Student: What is the target, and where does the binder sit on it?

Tutor: It is a TP901-1 family phage major tail protein, possibly just one domain of it. The site is an exposed strand edge and the helix beside it.

Student: Here is the target sequence: MSKPKAVLGKDFMMFTDGKAIALSTSCKLSLSSETIDTQSKDSGIWTEKDIKKLSWNGSSENLFSADANANSYDTLFALMIARKPIAVKFGIPTNKDSEELPEAGWTPPASGAYSGEALITSLELNAPDGDKVTFSASFEGTGPLSKDKSAG

And the starting design, a 64-residue minibinder: MRLEFEINGASLIFNFADEEVRRMRRRFIPRFPDGRLVYLRRDGDELVLAIDDDAEILGRARIN

The predicted pose of the binder on its target:
Amino acid sequence: MSKPKAVLGKDFMMFTDGKAIALSTSCKLSLSSETIDTQSKDSGIWTEKDIKKLSWNGSSENLFSADANANSYDTLFALMIARKPIAVKFGIPTNKDSEELPEAGWTPPASGAYSGEALITSLELNAPDGDKVTFSASFEGTGPLSKDKSAG
Amino acid sequence: MRLEFEINGASLIFNFADEEVRRMRRRFIPRFPDGRLVYLRRDGDELVLAIDDDAEILGRARIN
């Protein structure tokens, strides 16, 4: 009987438009619900509430890559300026245990991923003197966030 | 030094060393994938974020 096994942080990745964000050091996915009061004369002395809206957002912290083909700061900057919704997936790449460095990059999850569309609402570039350049990106979900069903 | 630009309701933020900002005349930011050039340039007590020889000005930030 196998024991439950935790997912490692290095394996859980954020993908934009089918490509993992390059050199990502962490990502976050947050879901929120907003409620509304449904009080009426029939409610009595207790609060009654209903769900008004569901929302989600994401973020990533990343080392900067100047590689022209990398899904890094330049790509995300262009998407932010274009104001186009982008396809986002959060999950475990199908090739997480590849023995070779993936030249084509990490492969998006086949199942069990969280998927949706989002807009980039913030990019913050950190260029400290004498150290690596990093950046963070914030994503505001537009529309639903769906969980992929497990395959077979 | 934190430089913040608001672009169409989104925030673009740069954190550079103070000395880097004081010496800055023009600094290219990595290009759009389509080859357009984006840069910060100094204009008096402001930095201007621009594309393609100022064909489009994305924003300005005051240097304190």

How do they meet?

Tutor: The binder's second strand pairs with the target's backbone from T121 to A127, and side chains from the binder's sheet rest against the target helix around F77 and I81. All structures and binding effects here are computed estimates, which only experiments could confirm. Each round edits the binder and is compared with the incumbent, the best design so far.

Student: Would N15D make a stronger or a weaker candidate?

Tutor: Much weaker, the prediction says. Binder N15, on the pairing strand, hydrogen-bonds to target E124 and N126. With aspartate, no reliable binding mode emerges. It cannot donate a side-chain hydrogen bond, and its negative charge probably repels E124.

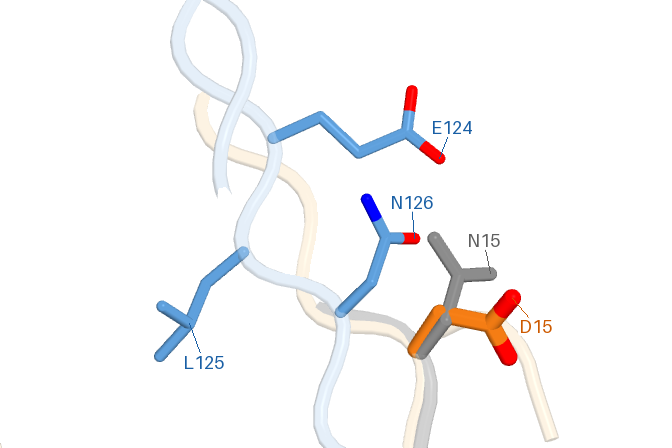
Binder edit N15D near target E124, L125 and N126, with the old side chain gray, the new one orange and target residues blue. The close-ups each come from a single predicted structure, whose polar contacts are dashed; the discussion ignores those that don't recur across predictions.

Student: What would you anticipate from F14P/P33H?

Tutor: A steep predicted decline. Binder F14 lies against target L125, and loop residue P33 against target A78, but the variant has no dependable placement. Proline lacks a backbone NH and fits poorly within a strand, so it may distort the pairing edge, though the histidine could also contribute.

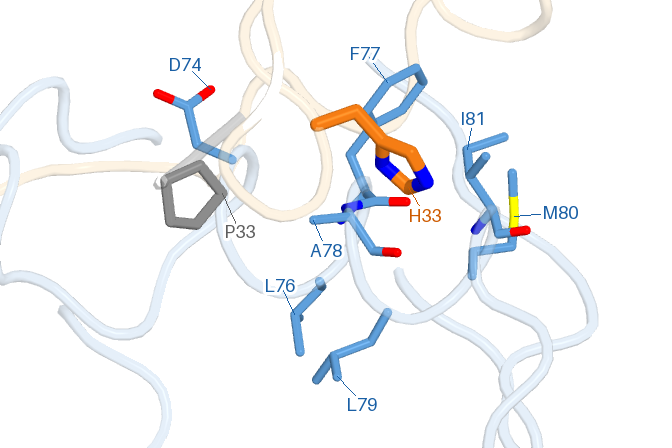
P33H, laid onto the earlier design's pose, beside the target stretch around F77, A78 and I81.

Student: Evaluate L12Y/P30Y/F32W: better, worse or equivalent?

Tutor: Far worse, as modelled. Binder L12 touches target F77, M80 and L123, while on the third strand P30 meets target D74 and F32 meets F77, A78 and I81. The variant's position becomes uncertain. Enlarging all three side chains plausibly overfills the space against the helix.

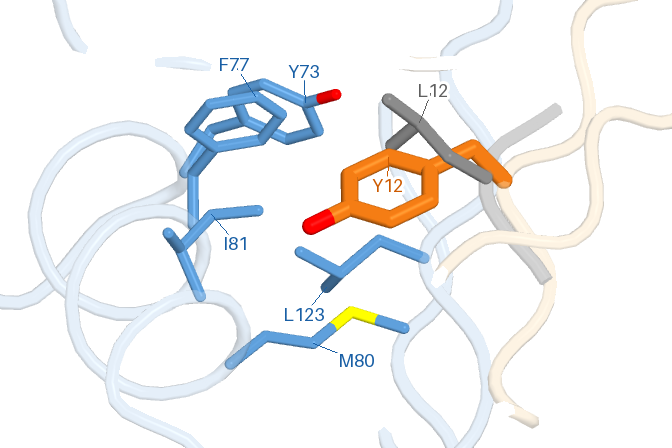
L12Y among target Y73, F77, M80, I81 and L123.

Student: Is R2Y/F16K/F32I stronger or weaker?

Tutor: Much weaker in the prediction, with no convincing docked arrangement. Tyrosine cannot keep binder R2's salt bridge to target E124, lysine puts a charge where F16 covers target A127, and isoleucine reshapes the contact with the helix. Any of these could be responsible.

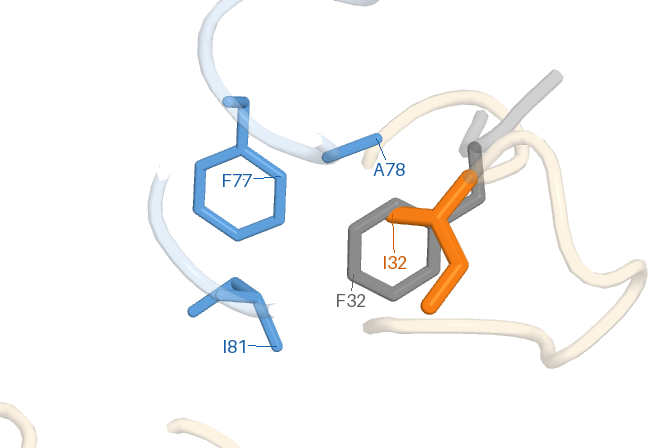
F32I beside target F77, A78 and I81.

Student: And if you tried R2K/I13M/F16Y?

Tutor: I would expect a decline. The edits look mild, yet the complex is no longer modelled with confidence. Binder I13 rests on target E124 and pairs through its backbone with L123 and L125, and methionine favors strands less. Lysine also shortens the reach to E124, and tyrosine adds a hydroxyl near target A127. Their effects cannot be separated.

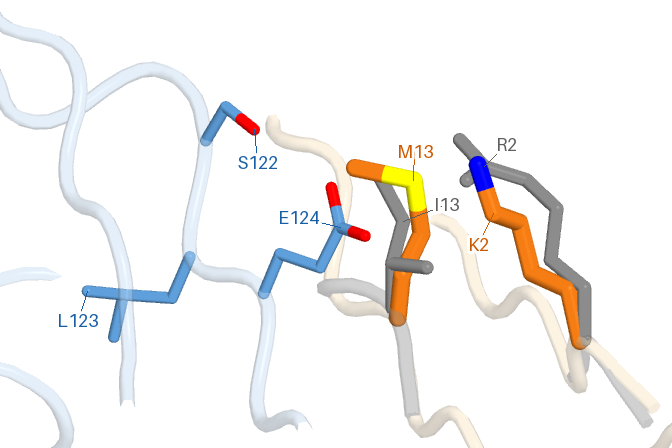
I13M and R2K near target S122, L123 and E124.

Student: How does L12A compare?

Tutor: It is a better binder by prediction, and becomes the incumbent. Alanine only grazes target F77, M80 and L123, where leucine was in full contact, but binder L58, on the sixth strand, now reaches F77. I infer that leucine crowds this spot and that trimming it lets the surfaces settle together.

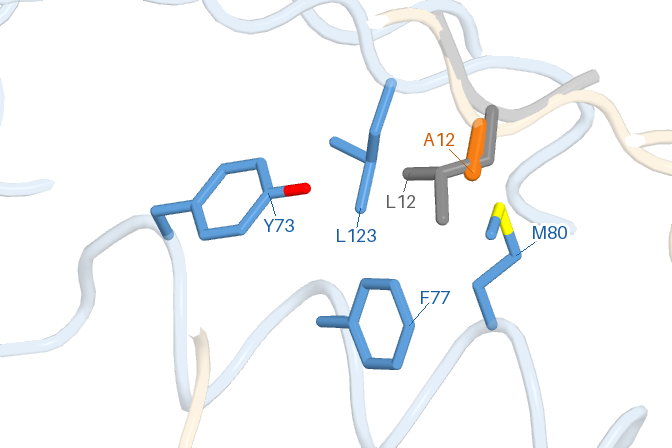
L12A facing target Y73, F77, M80 and L123.

Student: With A12 in place, would I13V/F14M be stronger or weaker?

Tutor: Weaker, the modelling suggests, and it finds no trustworthy pose. Both edits lie mid-way along the pairing strand. Valine offers less surface to target E124, and flexible methionine replaces the rigid ring against target L125. Either might loosen the fit.

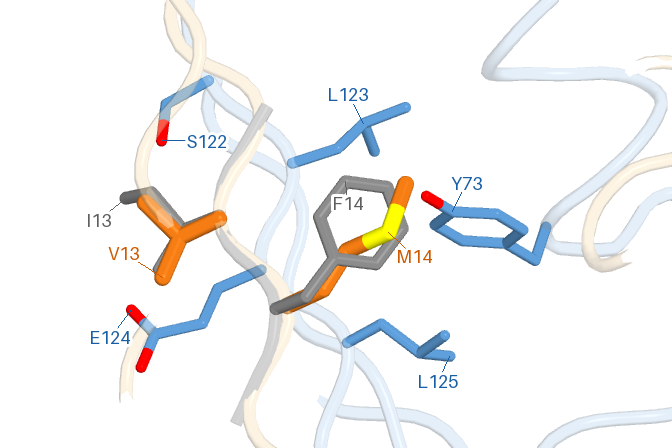
I13V and F14M alongside target Y73 and the strand from S122 to L125.

Student: What do you expect of N8E/N15Y/V38I?

Tutor: A large computed decline, again without a settled pose. In the incumbent, loop residue N8 leans on target R83, and V38, on the fourth strand, touches target F77. Glutamate might seem to suit R83, but its effect is hidden among the others. Tyrosine gives up the N15 amide that bonds to target E124 and N126, a reasonable suspect given N15D.

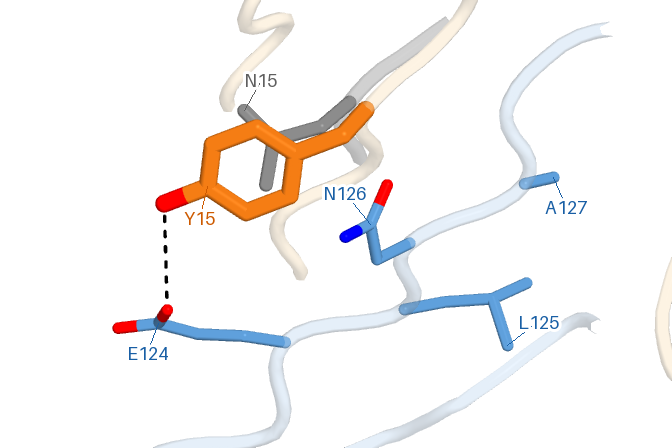
N15Y beside target E124, L125, N126 and A127.

Student: Evaluate P30L/F32L.

Tutor: A better predicted binder, so both edits carry forward. Binder L30 touches target Y73, D74 and F77, as proline does in the previous incumbent. L32 keeps target A78 and I81 but lets go of F77. Removing proline may regularize the third strand, or the smaller L32 may relieve crowding. The contacts alone don't decide it.

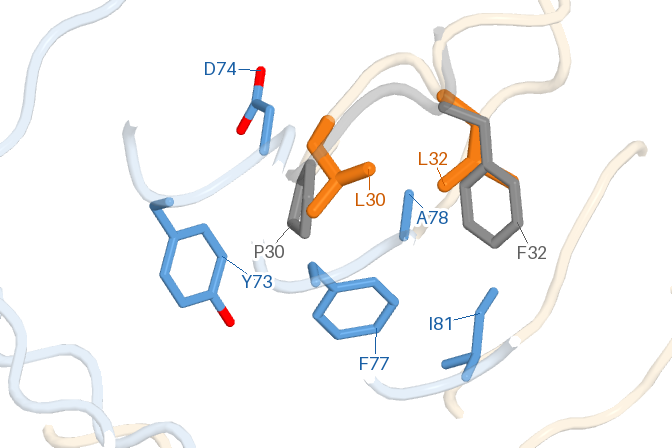
P30L and F32L against target Y73, D74, F77, A78 and I81.

Student: Does A10G/N15K give a stronger or a weaker candidate?

Tutor: A much weaker one, computationally. Binder K15 keeps the backbone pairing and forms a salt bridge with target E124, but loses asparagine's hydrogen bond to N126, and binder R2 loses its own bridge to E124. Glycine gives up target M80 and hardly reaches T121, while binder I7 comes away from target I81. Lysine may merely displace R2, and glycine may slacken the strand.

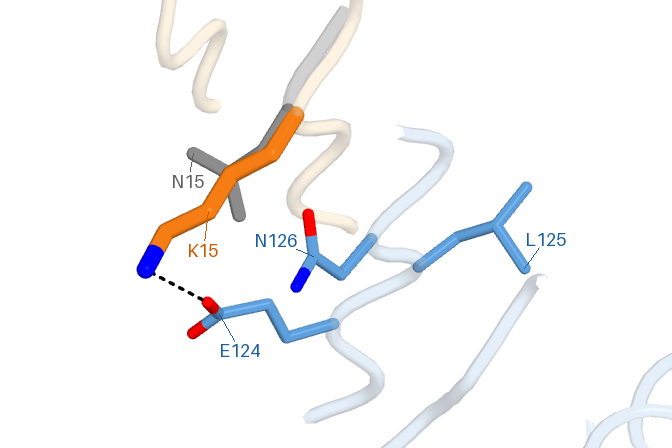
N15K near target E124, L125 and N126.

Student: What outcome would you anticipate for L30F/I51V?

Tutor: A sharp decline is predicted. Binder F30 touches the same target Y73, D74 and F77 as leucine. On the fifth strand, valine loses I51's faint contact with target I81. The R2 salt bridge and binder V38's contact with F77 also disappear. Perhaps the ring props the sheet away from the helix, though I51V could share the blame.

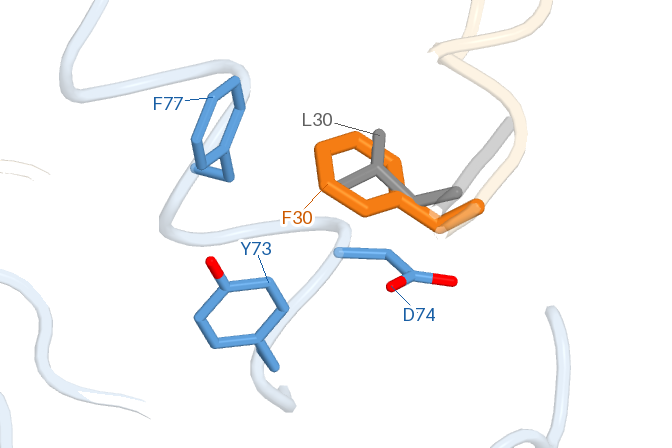
L30F against target Y73, D74 and F77.

Student: Is A10T/S11L/L30N better, worse or equivalent?

Tutor: Predicted to be far worse, with no clear placement on the target. Binder A10 sits against target M80 and T121, where threonine may be too bulky. S11 pairs with target T121 and L123 and touches S122, a polar neighbor for an incoming leucine. Asparagine also removes L30's greasy surface from the helix. No single cause stands out.

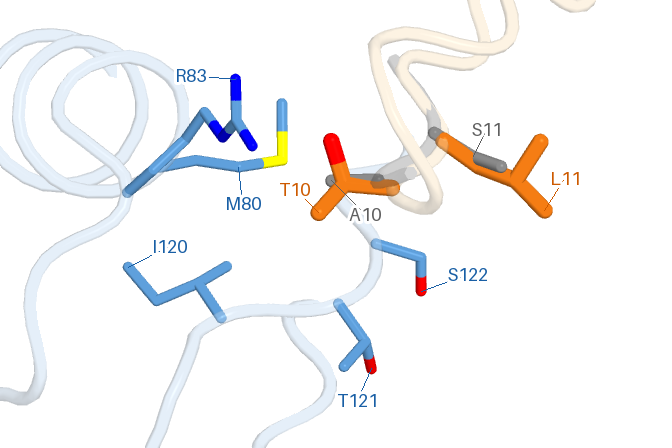
S11L and A10T near target M80, R83, I120, T121 and S122.

Student: Would F14L be stronger or weaker?

Tutor: Weaker, by the prediction. Leucine still touches target L125, and binder N15 even gains a hydrogen bond to that residue's backbone, so the contacts don't explain the drop. Phenylalanine's broad ring may fill the space better, which would also fit the rounds containing F14P and F14M.

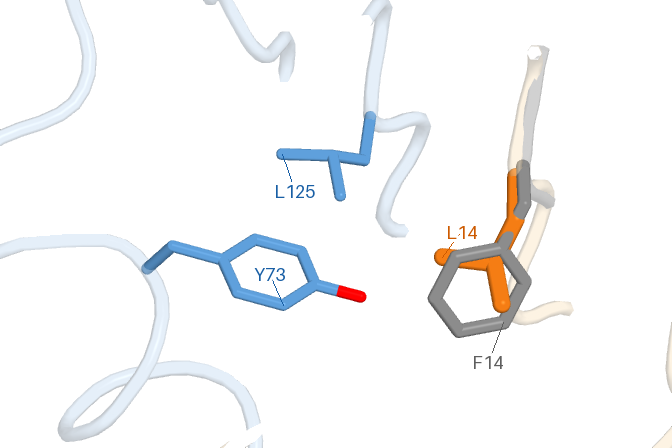
F14L beside target Y73 and L125.

Student: What if you tried E20R/F28K/L30A?

Tutor: An improvement is expected, and all three edits enter the incumbent. In the binder's first helix, E20 has no lasting target contact, whereas R20 reaches target D129 and forms a salt bridge. Position 28 stays off the target. A30 keeps target Y73 and D74 but releases F77. Binder R31 gains a backbone hydrogen bond to D74, and F16 now touches target L125. Charge pairing and a closer approach are both plausible reasons.

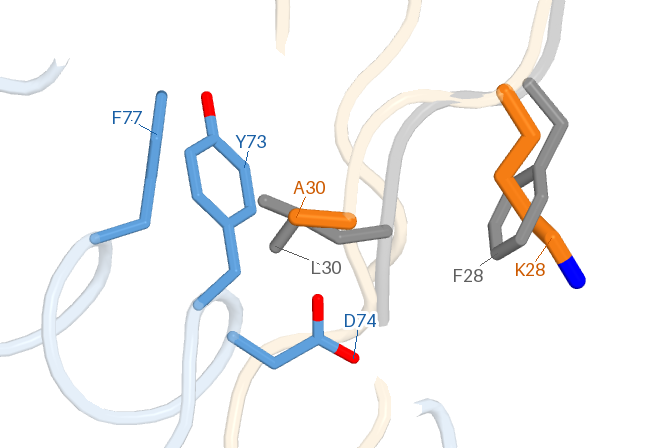
L30A and F28K with target Y73, D74 and F77.

Student: Evaluate A30L/L58E.

Tutor: A worse binder in the prediction. Binder L30 regains target F77, but the R31 bond to D74 and the F16 contact with L125 vanish, consistent with a larger side chain holding the sheet back. Meanwhile, glutamate loses L58's contact with F77, a nonpolar ring that suits a charge poorly. Either edit could account for the result.

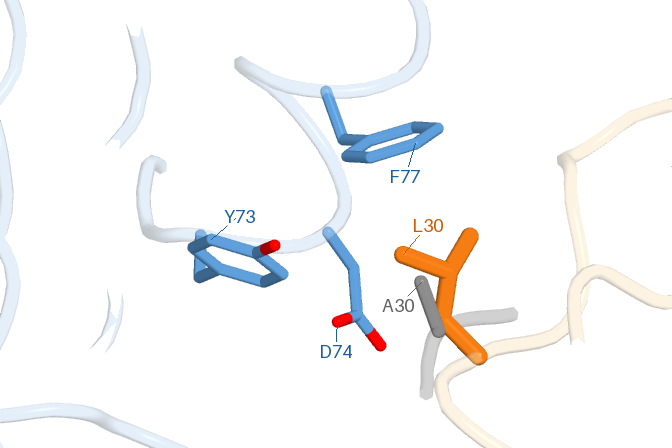
A30L facing target Y73, D74 and F77.

Student: Is K28F stronger or weaker?

Tutor: Neither; it is predicted to be about equivalent, so the incumbent keeps K28. Neither side chain holds a contact with the target, and binder F16 loses target L125 at no evident cost. This suggests the earlier gain owes more to E20R, L30A or both than to F28K.

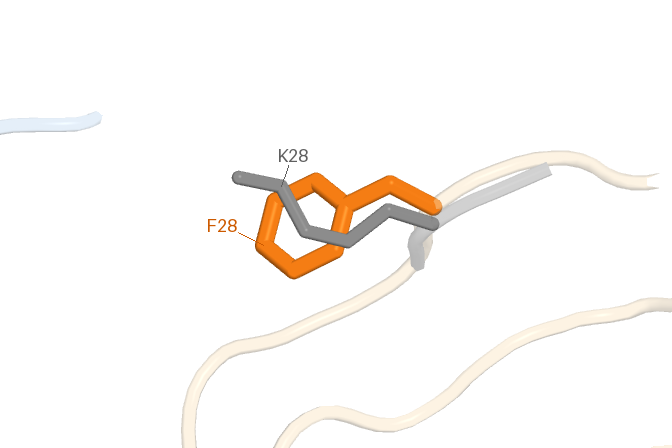
K28F, with no target residue close enough to be drawn.

Student: Which design comes out best overall?

Tutor: The one carrying L12A/E20R/F28K/P30A/F32L relative to the start. It is predicted to bind far better than the starting design, and its interface is modelled with confidence.

Its sequence is: MRLEFEINGASAIFNFADERVRRMRRRKIARLPDGRLVYLRRDGDELVLAIDDDAEILGRARIN

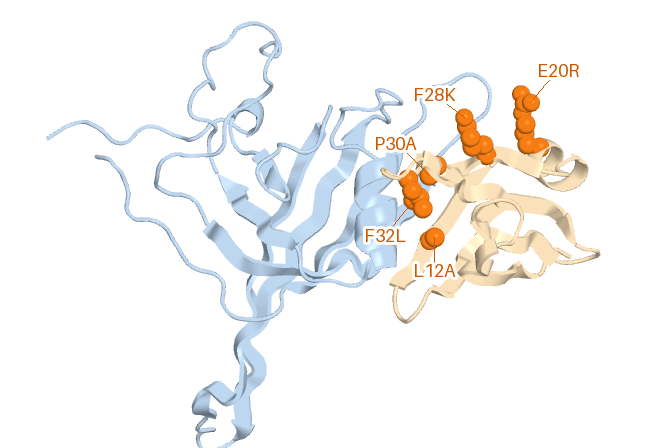
The whole final complex, with the target pale blue, the binder pale orange and side chains that differ from the start as orange spheres.

Student: So what does this target want from a binder?

Tutor: The predictions favor an intact strand, with binder S11, I13 and N15 pairing along target T121 to A127. On that strand they favor phenylalanine at 14 against target L125 and asparagine at 15 for target E124 and N126, each supported by a single edit. The best design also keeps binder A10 against target M80 and F16 against A127, with arginines at 2 and 20 meeting target E124 and D129.

Toward the target helix, they favor modest nonpolar side chains: alanine at binder 12 and, with less direct evidence, alanine at 30 and leucine at 32. Binder V38 and L58 cover target F77, I7 and L32 meet I81, and P33 meets A78. Position 28 appears tolerant.

They argue against a negative charge at binder 15. From combined edits, they also caution against proline or glycine in the pairing strand, large rings at 12 or 30, and a charge at 58. Here, a bigger side chain or an extra contact does not guarantee better predicted binding.